Q: What surface of the target does this binder cover?

A: The target is an [Fe-S]-binding protein from Verrucomicrobiota, possibly a single domain of it. The site is a short helix, together with nearby loops and part of a strand.

Q: Here is the target sequence: MTTPTTHSGSTGPKVGSEKLVKLSEAAASHLMGLLQKKEYPMGALKVSVVGGGCSGLQYQMELVPGAGPKDIVVESRGVRISVDPKSAVFISGSEVDFSTDLLKGGFRVTNPNARATCSCGDSFST

And here is the starting minibinder, 64 residues long: SSSEESKEEKMEFIKEIAEYVKDYFEDELEEVRKNGGNEEQEEEIEKEKEEAMKVIDEMFDDLD

How are its variants judged?

A: Each is compared with the working design, the best so far. All structures and changes in binding are computed predictions, with no measurement to confirm them.

Q: Might E28G+E58W be expected to bind the target more poorly?

A: Yes, poorer binding is expected. The binder gives up a glutamate in each of its two helices, for a flexible glycine and a bulky tryptophan. Neither this design nor the start can be placed reliably on the target, so contacts cannot explain the loss.

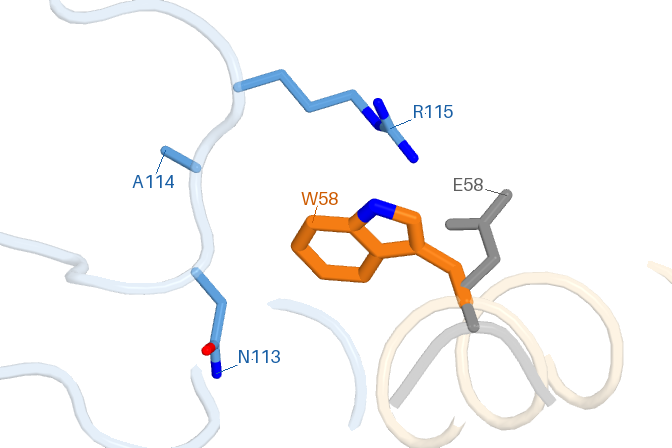
E58W near target Asn113, Ala114 and Arg115, with the old side chain gray, the new one orange and target residues blue. Dashes in these pictures mark polar contacts in a single prediction; the text follows the consensus of the predictions, so the two can differ.

Q: Is E48R likely to make the binder stickier?

A: No, likely less sticky. The mutation reverses a charge in helix 2, but the binder's placement remains uncertain, so no particular contact can be blamed.

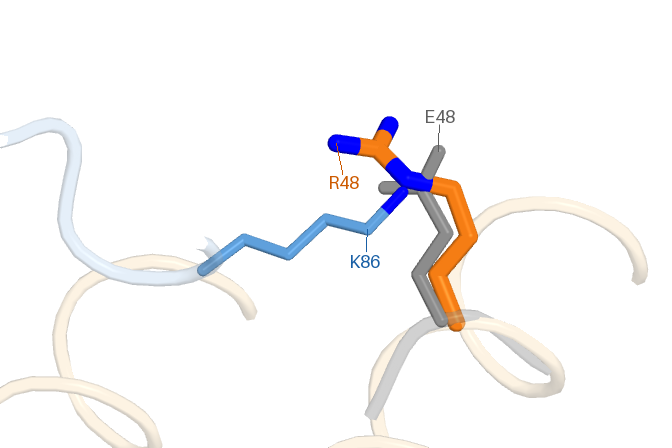
E48R beside target Lys86.

Q: Is E26H likely to gain or lose affinity?

A: Likely neither. Histidine replaces an acid in helix 1, and there is still no dependable picture of the complex. The start remains the working design.

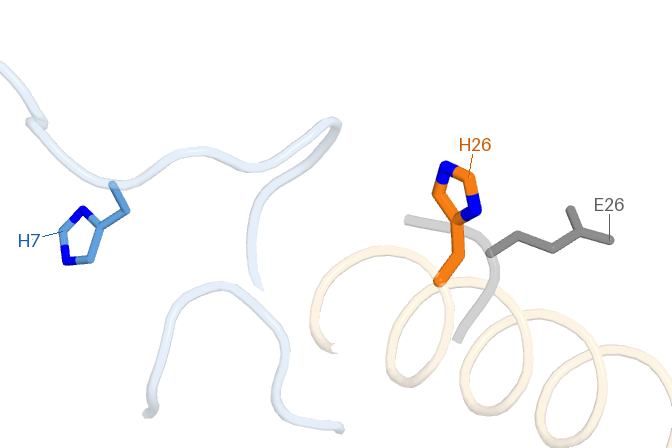
E26H near target His7.

Q: Would V21A bind less well than the working design?

A: No, it is predicted to bind better. The binder now settles into a definite position, with Ala21 in helix 1 just grazing target Pro85 and Val89. Trimming the branched valine probably lets the binder lie closer to the target's helix. V21A is carried forward.

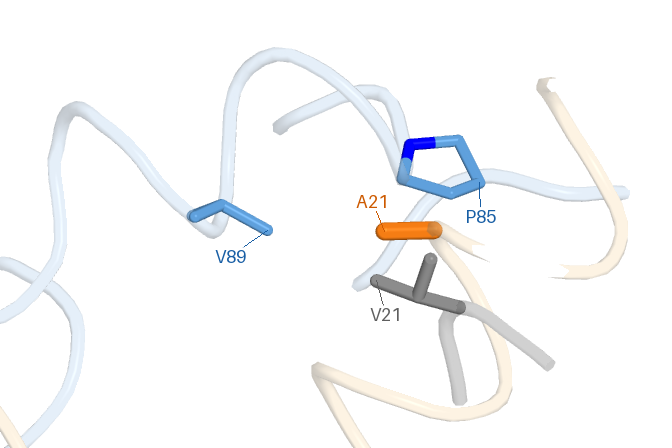
V21A beside target Pro85 and Val89.

Q: Might V55I be expected to bind more poorly?

A: Yes, poorer binding is expected. The binder's Val55, in helix 2, rests against target Val89 and Phe90, whereas with isoleucine the placement becomes uncertain again. Just one carbon is added, which suggests a snug fit.

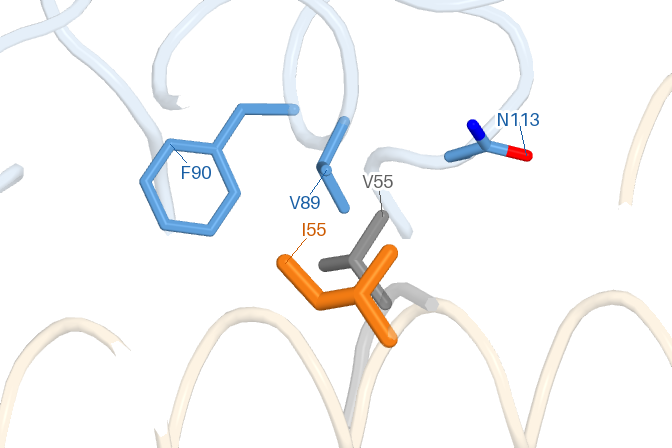
V55I with target Val89, Phe90 and Asn113.

Q: Is K47Y+M59F likely to make the binder stickier?

A: No, likely less sticky. In helix 2, Lys47 has no lasting partner, and tyrosine only skims target Ser55, Gly56 and Leu57. The binder's Met59 lies against target Ser92, while phenylalanine meets Asn113 instead. A rigid ring may fit less well than a flexible chain, but the two mutations' effects cannot be separated.

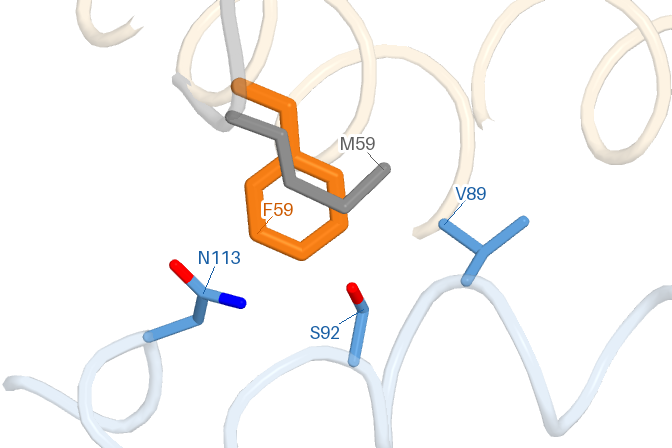
M59F with target Val89, Ser92 and Asn113.

Q: How would you assess A52D, as a gain or a loss of affinity?

A: A large loss is likely. The binder's Ala52, in helix 2, lightly touches target Val89 and Phe90, and with aspartate no reliable arrangement emerges. Forcing a larger, charged group against those hydrophobic side chains probably strips away its water with nothing in return.

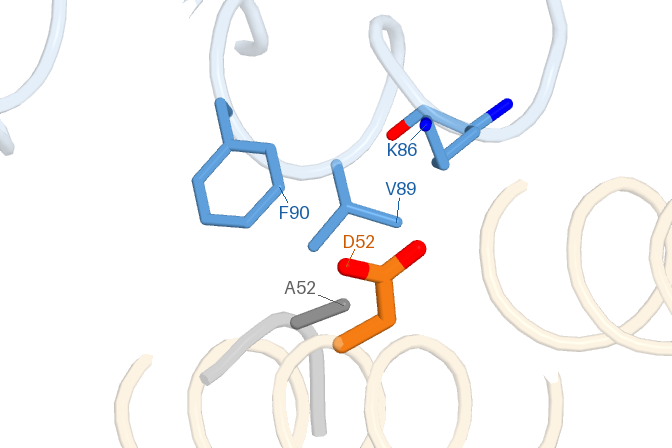
A52D with target Lys86, Val89 and Phe90.

Q: Would F13Y bind less well than the working design?

A: No, better binding is predicted. Phe13, in helix 1, leans on target Lys19 and Leu20. Tyrosine keeps that packing and adds hydrogen bonds to their backbone and to target Ser92. Loops often leave polar groups exposed, which may be why a hydroxyl suits this spot. F13Y is kept.

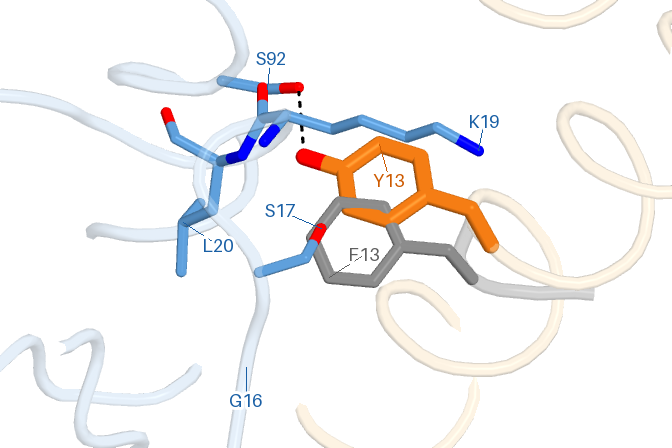
F13Y with target Lys19, Leu20 and Ser92.

Q: Might Y20W+E58R be expected to bind more poorly?

A: No, it is expected to bind better. In helix 1, Tyr20 touches target Lys14, Ile72 and Pro85, and the broader tryptophan lies on the first two. Glu58 has no stable contact, while arginine reaches target Thr126, packing and hydrogen bonding there despite the like charge of target Arg115 nearby.

Elsewhere, binder Val55 gains target Thr126 and binder Met59 picks up Ser92 in this comparison, while binder Ile17 loses Val89. Both mutations are carried forward, though neither can take the credit alone.

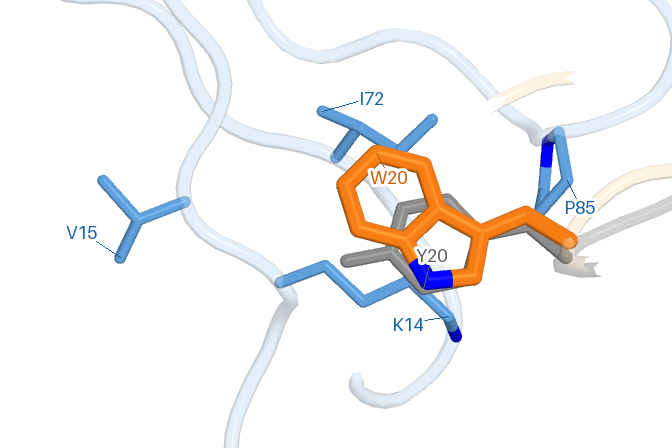
Y20W with target Lys14, Val15, Ile72 and Pro85.

Q: Is K47R likely to make the binder stickier?

A: No, binding is likely unchanged. The positive charge is preserved, and neither side chain holds on to the target. Lys47 stays.

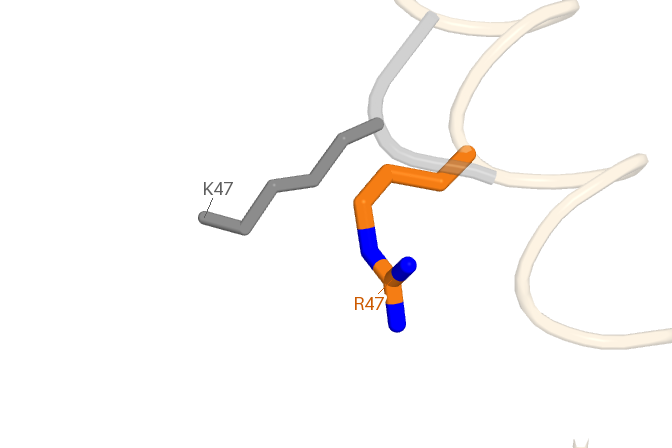
K47R, with no target residue close enough to draw.

Q: Is M59I likely to gain or lose affinity?

A: It is likely to lose a great deal. The binder's Met59 nestles against target Val89 and Ser92, but isoleucine contacts Asn113 instead, and binder Tyr13 loses its hydrogen bond to Ser92. A new salt bridge from binder Glu9 to target Lys19 does not compensate, nor does binder Ile17 settling on target Leu20 and Ala88. Methionine's slender, unbranched shape seems to matter.

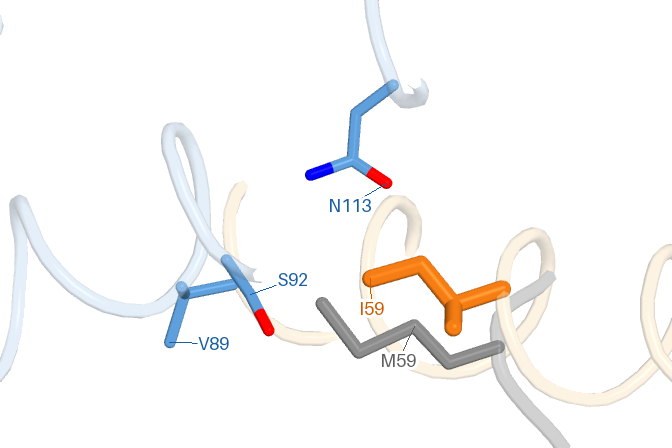
M59I with target Val89, Ser92 and Asn113.

Q: Would Y13A+R58F bind less well than the working design?

A: Yes, far less well, according to the prediction. Alanine gives up all of Tyr13's contacts with target Lys19, Leu20 and Ser92. Phenylalanine trades Arg58's hold on target Thr126 for a faint touch on Asn113. Binder Val55 also loses Thr126 and Met59 loses Val89, although Ile17 gains target Ala88 and Val89. Both mutations remove hydrogen bonds and packing, so either could be responsible.

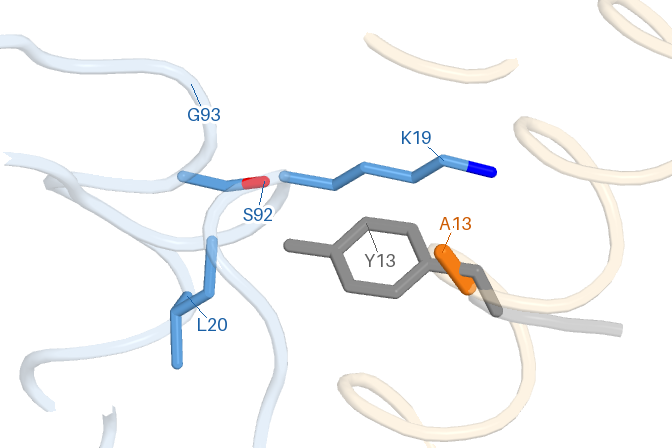
Y13A with target Lys19, Leu20, Ser92 and Gly93.

Q: Might V55F be expected to bind more poorly?

A: Yes, poorer binding is expected. Phenylalanine still meets target Val89 and Phe90, but exchanges Thr126 for Asn113, and binder Met59 comes away from target Val89 and Ser92. As with isoleucine here, the extra bulk appears to disturb a close fit.

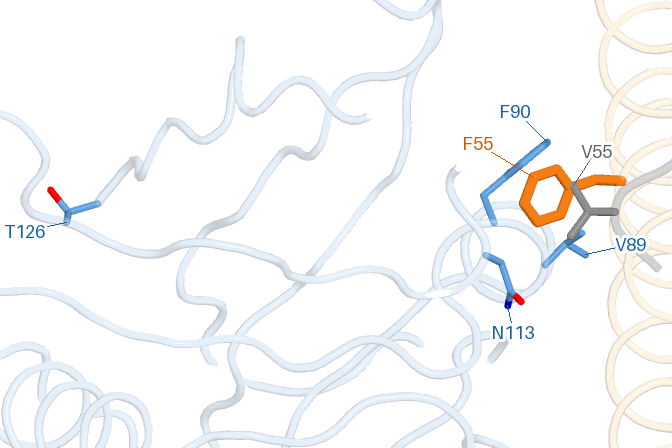
V55F with target Val89, Phe90, Asn113 and Thr126.

Q: Is K10M+I17L likely to make the binder stickier?

A: Yes, likely stickier. Both positions are in helix 1. Lys10 makes no persistent contact, whereas methionine lies along target Lys19, perhaps helped by the removal of a like charge. Ile17 only brushes target Val89 and Ser92, while leucine, branching farther from the backbone, sits against Ala88 and Val89. Their separate contributions are unknown, and both join the working design.

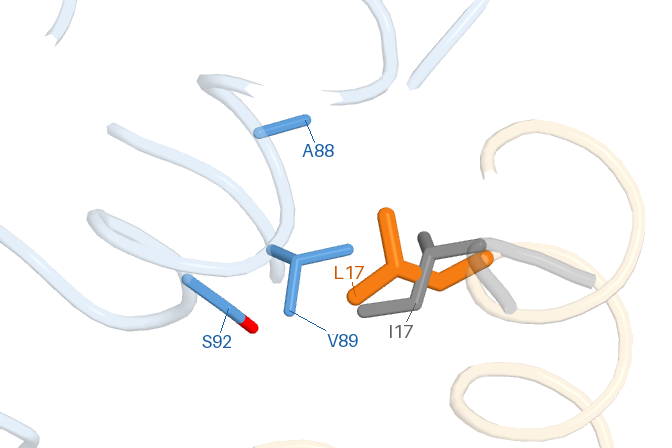
I17L with target Ala88, Val89 and Ser92.

Q: How would you assess A21T, as a gain or a loss of affinity?

A: A large loss is likely. Where the binder's Ala21 grazes target Pro85 and Val89, threonine presses on Val89, and binder Glu51 loses its contact with target Phe90. Threonine is branched like the original valine and may similarly prop the surfaces apart.

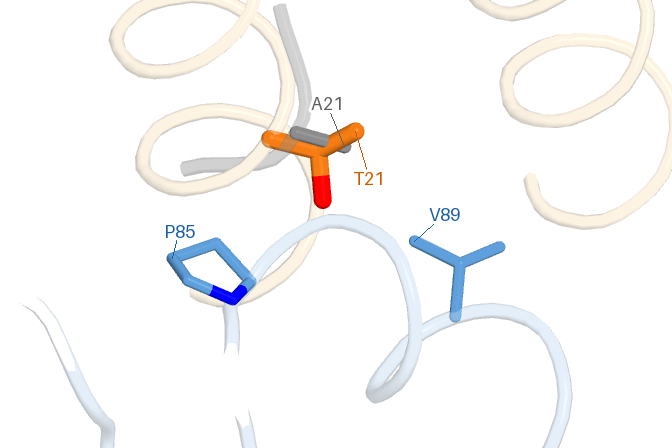
A21T beside target Pro85 and Val89.

Q: Would A21R+E48F bind less well than the working design?

A: Yes, much weaker binding is predicted. Arginine replaces Ala21's light touch with a long, charged side chain against target Val89. Phenylalanine keeps Glu48's packing on target Lys86 and adds Val50, Gly51 and Leu57, but forfeits the salt bridge to Lys86. Crowding, the lost charge pair or both could outweigh the added contacts.

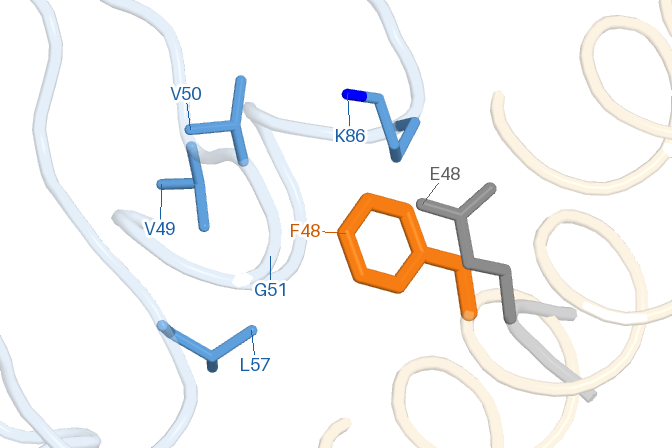
E48F with target Val50, Gly51, Leu57 and Lys86.

Q: Might D23E be expected to bind more poorly?

A: No, similar binding is expected. Asp23, in helix 1, has no regular partner, and the longer glutamate forms a salt bridge with target Lys14. However, the bridge between binder Glu48 and target Lys86 disappears, so the two effects may cancel. Asp23 stays.

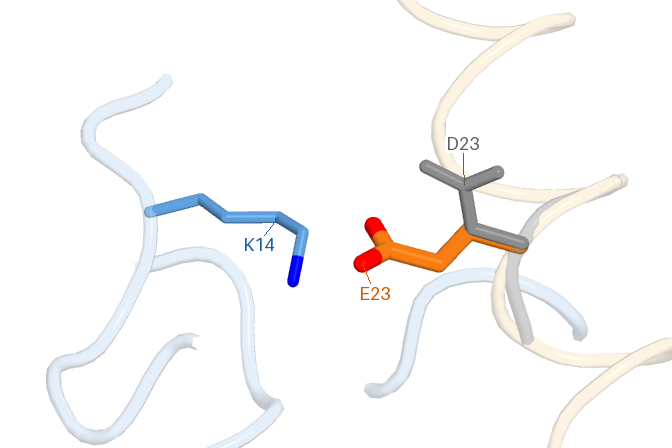
D23E beside target Lys14.

Q: Which design is best overall?

A: It is K10M+F13Y+I17L+Y20W+V21A+E58R, which has a confidently modelled interface and is predicted to bind far better than the start. Its sequence is: SSSEESKEEMMEYIKELAEWAKDYFEDELEEVRKNGGNEEQEEEIEKEKEEAMKVIDRMFDDLD

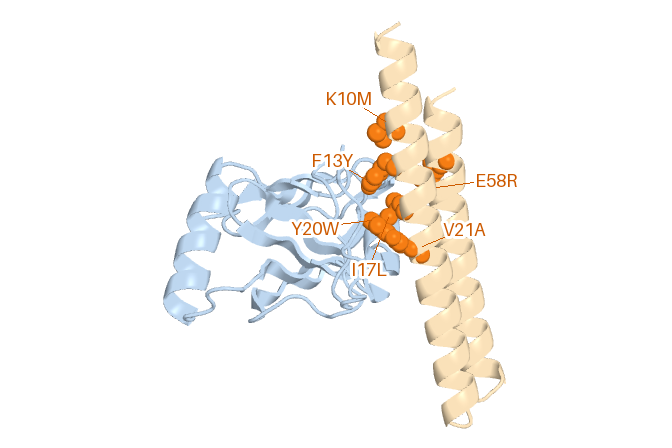
The final complex, with the target pale blue, the binder pale orange and side chains that differ from the start as orange spheres.

Q: What does this target want from a binder?

A: The predictions favor a close hydrophobic fit around target Ala88, Val89 and Phe90, supplied by binder Leu17, Ala52, Val55, Ile56 and Met59. Among the residues tried, they prefer small alanines at 21 and 52, compact valine at 55 and flexible methionine at 59.

Around that center, they favor tyrosine at 13, which packs against target Lys19 and Leu20 and hydrogen bonds to Ser92. Target Lys86 is met by the binder's aromatic Tyr24 and Phe25 and by a salt bridge from Glu48. Binder Met10, Trp20 and Arg58 sit toward the edges, though they, like Leu17, are supported only by paired mutations.

The predictions argue against larger residues at 21 or 55, aspartate at 52, isoleucine at 59 and a reversed charge at 48. Added contacts seem to help little when they come at the expense of the existing fit.